# Mutating a nanobody against a bacterial nucleotidyltransferase domain

The surface covered by this nanobody combined helices, rich in charged residues but dotted with hydrophobic ones, with a neighbouring stretch of β-strand. It belonged to the target, a bacterial polymerase beta nucleotidyltransferase domain-containing protein. Every structure here was predicted, and every binding outcome was inferred from those predictions rather than measured.

Target sequence: MIEKRFLKENKIDKEAKARLTEIITNYLLEREDIIFAYLHGSFMEDNGFRDIDIALFMKEPVEELKTESDLSCDLREKTGYPVEVRIINRASVAFQMAILRKGSVLLSRSEDMRTDFIEKVGRKYREYVHFRNIVMSV

Starting nanobody: EVQLVESGGGLVQPGRSLTLSCAASGFIVSPFEMGWYRQAPGKQRELVAAINLWSSKYADSVKGRFTISRDNAKNSIYLQMNSLRPEDTALYYCAAKLSLSSEFTYWGQGTQVTVSS

Predicted starting complex, target first:
């Protein structure tokens, strides 16, 4: 018999969120190849969440699917919740912009690289919007 | 290396306001609990206010008068102190909790606040 509760969102108080945030941040700090990281998605909101979303900018990302899978698995074990790790070095500009607008930075090993990324995404996003407006105009 | 540098202390008259600043380096403040503590002569150090990514909390003696805030762009926290009283006179410390321990492990050198006529 299948019950609806296996589809439930997670709801935890702010003290528990703070502990999970520290667990995640301290785990990610163990990897020197993570240049900066953001927490994003529904975990940031009061509405409940299904998983914890983490975005990483890495020094030289290789085997991205394996890295995302391994880190997601480790963080699930440490937090007790589903975690989705995404490497954002080559993600779509729309996704990168959403993270920068609505996410919260967890760590940075180079503020110069993070500010360069922010500026580059902003420029690419304006170009994306410009080209979209051209295609959509009569 | 982790550093916390307080500023903004001074001598003020009762009823006036003062803003303390704490600039952090060596870590990003956002995901961690940061706080202001104070210690008056002959008294134990007490929590004044604390903040993390999710919430803030205050000692009962300062609720409604003091406000803690965070500025991620400046990697800093602040304490806005309104309606100051002589009993607020103390050495004020910025503190950070960077581990999962229940105790603050990094401390600034402190900034003196003196409220006197």
């Amino acid at each position: 018999m299948i019950e609806k509760r296996f589809l439930k969102e997670n709801k935890i108080d702010k003290e528990a969120k703070a502990r999970l945030t520290e667990i995640i941040t301290n785990y990610l700090l163990e990897r020197e190849d993570i240049i900066f990281a953001y927490l994003h998605g529904s975990f940031m909101e009061d509405n409940g969440f299904r998983d914890i979303d983490i975005a990483l900018f890495m020094k030289e990302p290789v085997e991205e699917l394996k890295t995302e899978s391994d880190l997601s698995c480790d963080l699930r074990e440490k937090t007790g919740y589903p975690v989705e790790v995404r490497i954002i070095n080559r993600a779509s500009v729309a996704f990168q912009m959403a993270i920068l607008r609505k996410g919260s930075v967890l760590l940075s090993r180079s503020e110069d690289m993070r500010t360069d990324f922010i500026e580059k995404v902003g420029r690419k996003y304006r170009e994306y919007v410009h080209f979209r407006n051209i295609v959509m105009s009569v | 290396e982790v550093q916390l540098v307080e500023s903004g202390g001074g001598l003020v008259q009762p009823g006036r306001s003062l803003t303390l600043s704490c600039a952090a380096s060596g870590f990003i403040v956002s995901p961690f609990e940061m706080g202001w503590y104070r210690q008056a002569p002959g008294k134990q150090r007490e929590l004044v206010a604390a903040i993390n990514l999710w919430s803030s909390k205050y000692a009962d003696s300062v609720k409604g008068r003091f406000t803690i805030s965070r500025d991620n762009a400046k990697n800093s926290i602040y304490l806005q102190m309104n309606s100051l009283r002589p009993e607020d006179t103390a050495l004020y410390y910025c503190a950070a909790k960077l581990s999962l321990s229940s105790e603050f492990t990094y401390w600034g050198q402190g900034t003196q606040v003196t409220v006197s006529s």

Numbering ran sequentially along each chain, without an antibody scheme. In the starting CDR1, I28 lay against target L107 and S108, S30 hydrogen-bonded to target S104 and the V105 backbone, and P31 and F32 met target T25. In CDR2, L53 touched target S104, while W54 nestled among target K14, K17, A18, L39, F43 and M44. In CDR3, L100 rested on target E22 and I23.

A script chose the mutations and applied them to the best design so far, called the parent.

## Trial 1: I28R

The predicted interaction with the target suffered greatly in the I28R variant. Isoleucine had leaned on target L107 and S108, whereas the arginine variant could not be placed reliably. A long, charged side chain may have fitted poorly beside this strand.

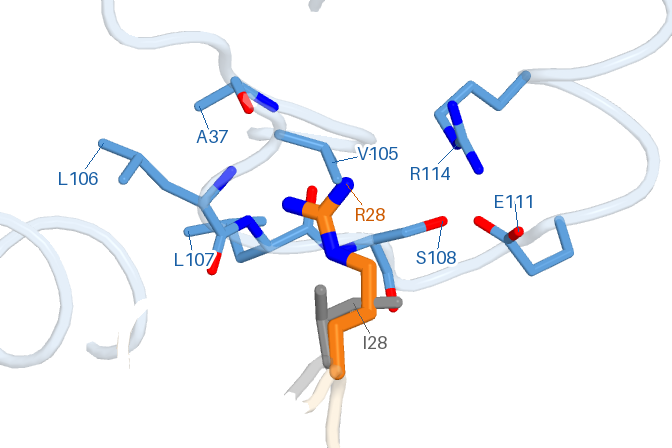
I28R overlaid on the parent's pose near target L107, S108 and R114, with the old side chain gray, the new one orange and target residues blue. In every panel, a dashed line is a polar contact in that particular model; the discussion ignores those that don't recur across predictions.

## Trial 2: S99R

According to the structural model, S99R decreased binding. This CDR3 position only grazed target E22, whether as serine or arginine, so the opposite charges showed no sign of pairing firmly. The contacts did not explain the decline.

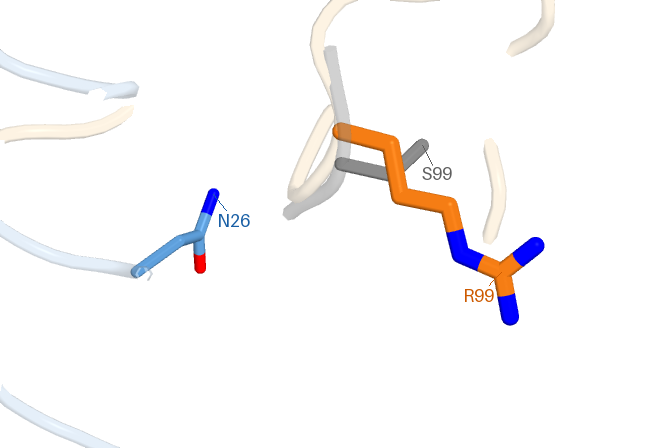
S99R, shown with target N26.

## Trial 3: F32D and W54Y

With F32D and W54Y, predicted affinity worsened sharply. The parent's F32 had touched target T25 and its W54 had occupied a largely hydrophobic pocket, but the variant had no dependable pose. Either mutation, or both, could have been responsible.

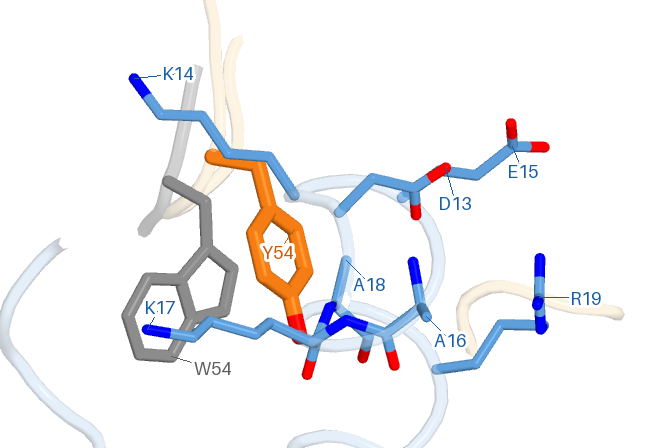
W54Y overlaid on the parent's pose near target K14, K17 and A18.

## Trial 4: S55T

Relative to the parent, S55T did not appreciably alter the modelled association. In CDR2, serine had only brushed target K14, while threonine, with its extra methyl group, settled against it. Closer contact brought no clear benefit, and the parent kept its serine.

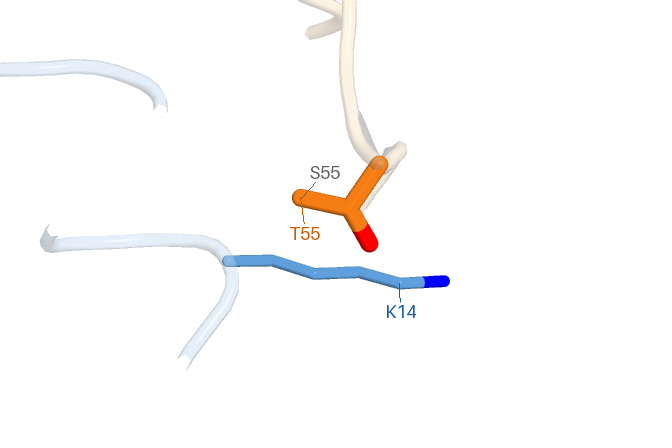
S55T beside target K14.

## Trial 5: N52M

N52M was tried, and binding dropped steeply, per the model. This CDR2 asparagine had made only glancing contact with target A18, yet the methionine variant could not be positioned with confidence. Asparagine may have helped shape the loop, though the contacts left the cause open.

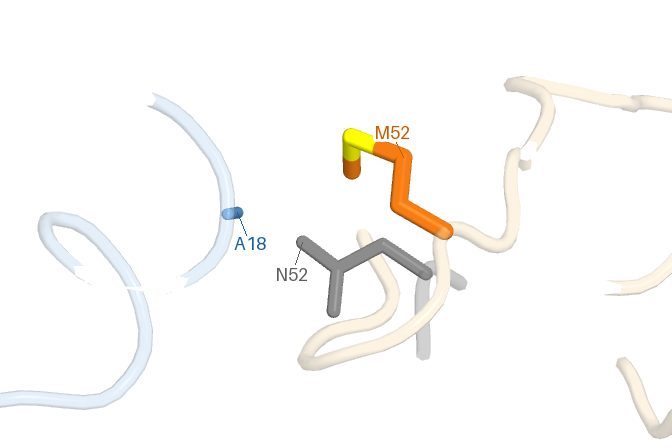
N52M beside target A18.

## Trial 6: W54L

When W54L was introduced into the parent, predicted binding was greatly weakened. Tryptophan had reached from target K14, K17 and A18 across to L39, F43 and M44, hydrogen-bonding to target T21 and the K17 backbone. With leucine, no trustworthy pose emerged, suggesting that this pocket needed a broad, flat side chain as well as a hydrophobic one.

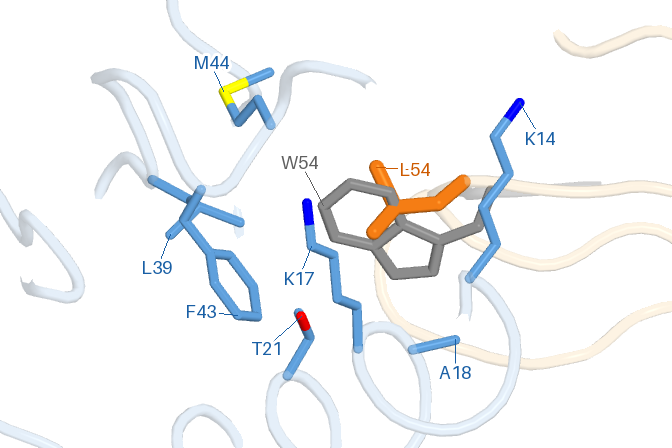
W54L among target K17, T21, L39, F43 and M44.

## Trial 7: I28K and N52R

The computed interaction suffered heavily with I28K and N52R. Positive charges replaced the residues facing target L107, S108 and A18, and the binder's placement became uncertain. This echoed the earlier losses at both positions without separating their contributions.

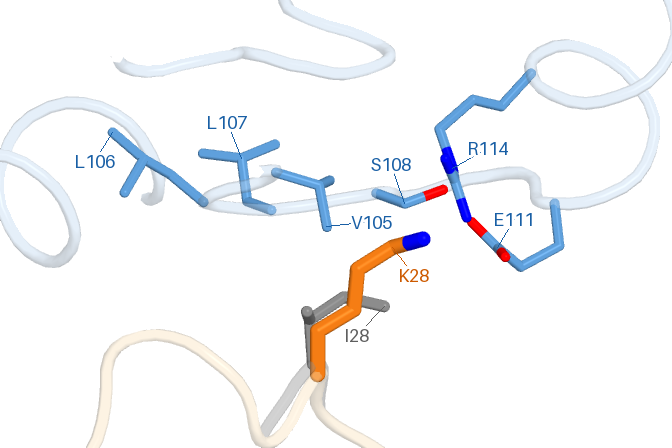
I28K overlaid on the parent's pose near target L107, S108 and E111.

## Trial 8: F32M and L100I

The model indicated that F32M with L100I decreased binding. Methionine lost phenylalanine's contact with target T25 and found no lasting replacement, while isoleucine kept target E22 but lost I23. Binder I28 also moved from target L107 and S108 to E111, and binder S30 lost its hydrogen bond to target S104. The new shapes apparently disturbed the wider fit, though neither could be blamed alone.

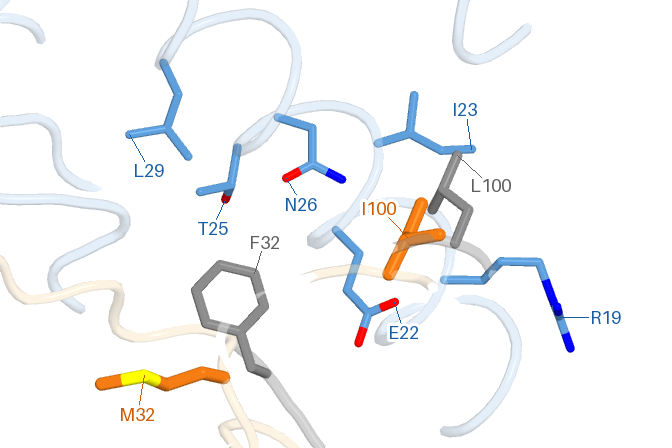
F32M and L100I near target E22, I23 and T25.

## Trial 9: L53S

Predicted affinity was far worse after L53S. Leucine had pressed against target S104, and the serine variant had no reliable placement. A small polar side chain may have removed packing that supported CDR2.

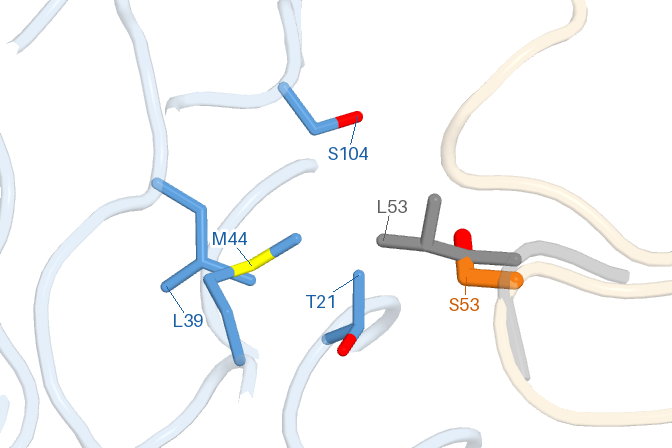
L53S overlaid on the parent's pose near target L39, M44 and S104.

## Trial 10: W54Y

Compared with the parent, W54Y alone greatly weakened the predicted association. Tryptophan's pocket contacts gave way to an uncertain pose, showing that this mutation could have sufficed for the loss in trial 3. Tyrosine kept an aromatic ring, but its hydroxyl may have been hard to accommodate near target L39, F43 and M44.

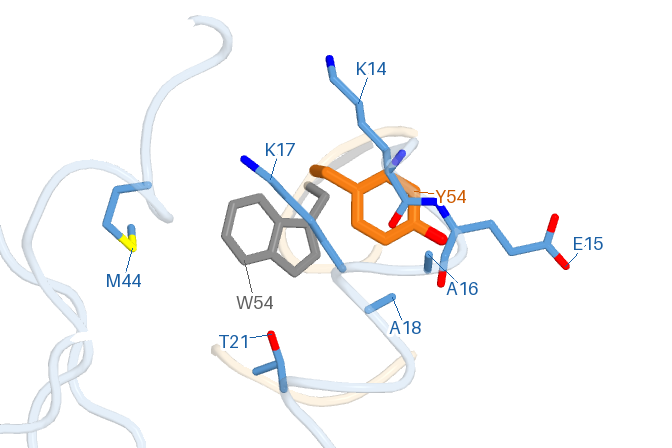
W54Y overlaid on the parent's pose near target K14, K17, T21 and M44.

## Trial 11: S30W and N52F

S30W and N52F were tried together, and modelled binding fell sharply. Large rings replaced a serine hydrogen-bonded to target S104 and V105 and an asparagine skimming target A18. No convincing pose resulted, perhaps because of crowding at either site.

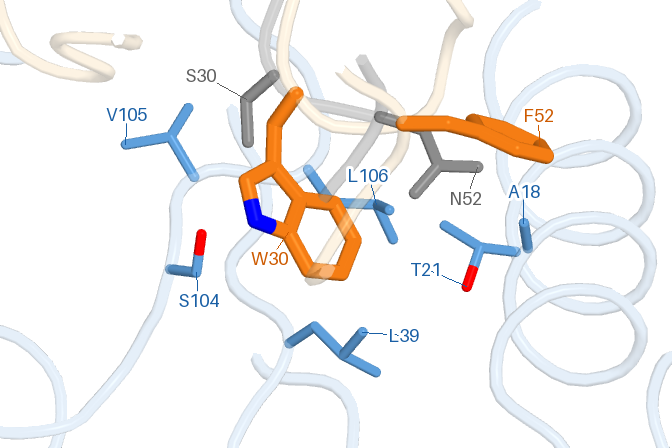
S30W and N52F near target A18, S104, V105 and L106.

## Trial 12: I28W

Introducing I28W into the parent weakened predicted binding. Tryptophan still lay against target L107 and S108, but binder S30 lost its hydrogen bond to target S104. The bulkier residue may have nudged CDR1 out of alignment, although it was tolerated better than arginine.

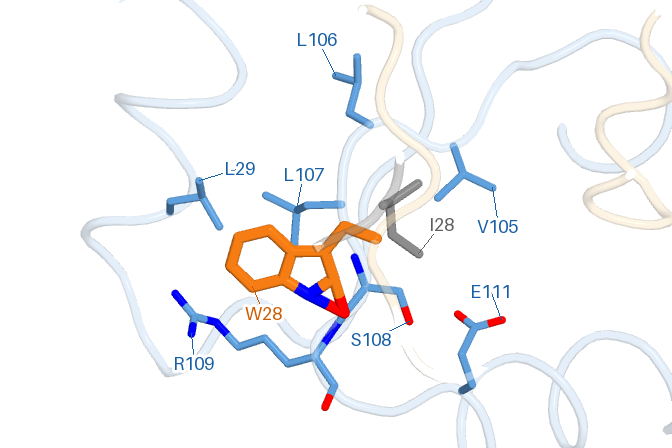
I28W beside target L107 and S108.

## Trial 13: F32Q and W54Y

The modelled interaction suffered severely with F32Q and W54Y. Without a reliable pose, the fate of the contacts at target T25 and in the pocket could not be read. W54Y had already caused a large loss alone, so this said little about glutamine. The starting design remained the parent.

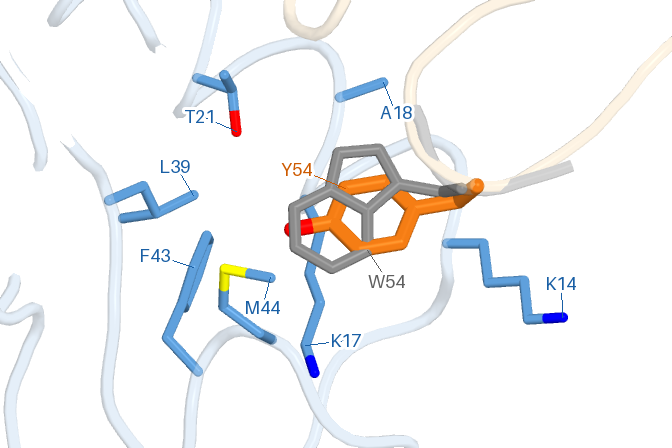
W54Y among target K17, T21, L39, F43 and M44.

## Trial 14: V29A

According to the model, V29A increased binding, and the variant became the parent. Valine had made no persistent target contact, whereas alanine met target L29 in a shifted pose. Binder I28 and S30 formed backbone-to-backbone hydrogen bonds with target S108 and L106, respectively, and binder F32 reached target A18.

In exchange, binder I28 gave up its packing against target L107 and S108, and binder S30 its bond to target S104. The smaller side chain plausibly let CDR1 approach closely enough to pair with the target strand, much as strands pair in a sheet.

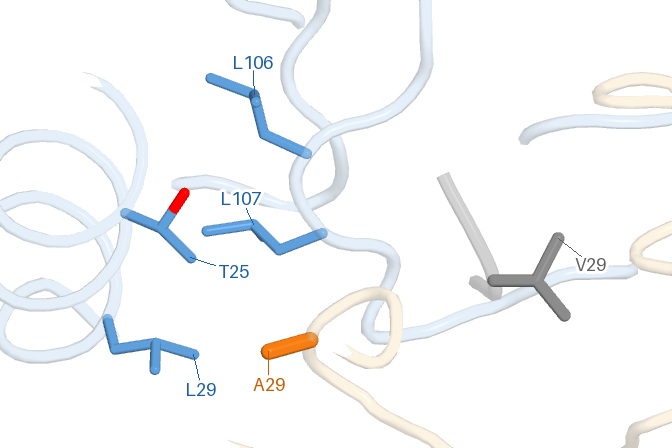
V29A near target T25, L29 and L106, with the old binder overlaid on the new pose.

## Trial 15: S30T and W54F

With S30T and W54F, predicted affinity improved, and both were carried forward. Threonine preserved serine's bonds to the target V105 and L106 backbones, adding packing and further hydrogen bonding at L106. Phenylalanine stayed against target K14, K17, A18 and F43, lacking tryptophan's bond to T21 but bonding to K14 through its own backbone. Binder N72 also gained packing against target S104, and binder S99 a hydrogen bond to target E22.

Phenylalanine may have offered the flat ring that leucine lacked without tyrosine's hydroxyl. However, those residues were tested in an earlier parent, and neither mutation here was isolated.

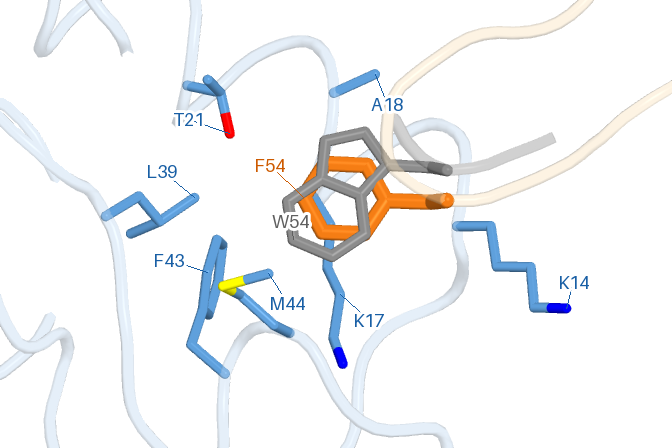
W54F among target K14, K17, A18 and F43.

## Trial 16: L100D

Relative to the parent, L100D strengthened the predicted association and was kept. Leucine had by now come to lie against target A18 and R19, with a backbone hydrogen bond to target E22. Aspartate retained the R19 contact and that bond, and its negative charge may have suited the arginine, although no salt bridge was established.

Elsewhere, binder N72 traded a hydrogen bond to target S104 for packing and hydrogen bonding at V105, and binder S99 lost its bond to target E22.

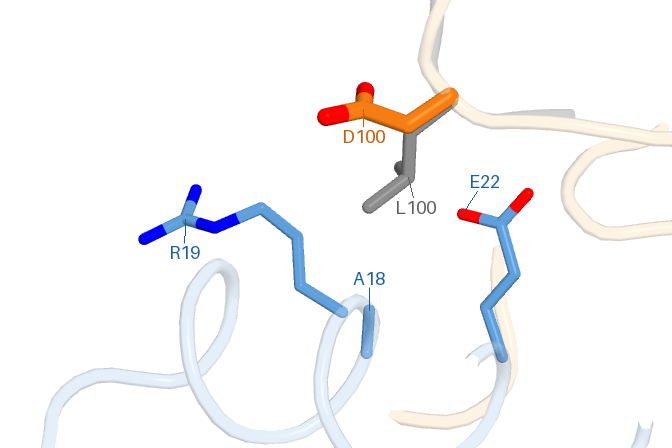
L100D beside target A18, R19 and E22.

## The resulting design

The best design carried V29A, S30T, W54F and L100D. It had a confidently modelled interface and was predicted to bind far better than the start.

Final nanobody: EVQLVESGGGLVQPGRSLTLSCAASGFIATPFEMGWYRQAPGKQRELVAAINLFSSKYADSVKGRFTISRDNAKNSIYLQMNSLRPEDTALYYCAAKLSDSSEFTYWGQGTQVTVSS

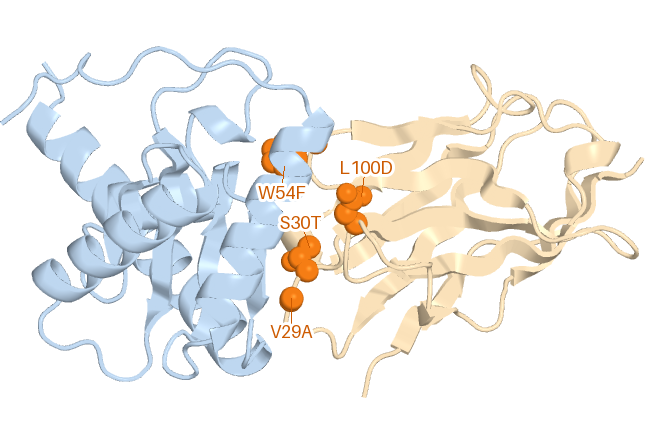
The final complex, with the target pale blue, the binder pale orange and side chains that differ from the start as orange spheres.

## What this target wanted from a binder

The predictions favored a CDR1 whose backbone paired with target L106 and S108, with isoleucine at binder position 28, a small alanine at 29 and a compact hydroxyl-bearing residue at 30. In CDR2, they favored keeping N52 and L53, with tryptophan or, alongside A29 and T30, phenylalanine at 54 to fill the pocket by target F43. Binder F32 and D100 covered the target helix around A18, R19 and E22, while framework N72 added contact with the strand.

The predictions disfavored arginine or tryptophan at binder position 28, methionine at 52, serine at 53, leucine or tyrosine at 54, and arginine at 99. Replacements of binder F32 also fared poorly, but were only tested alongside other mutations.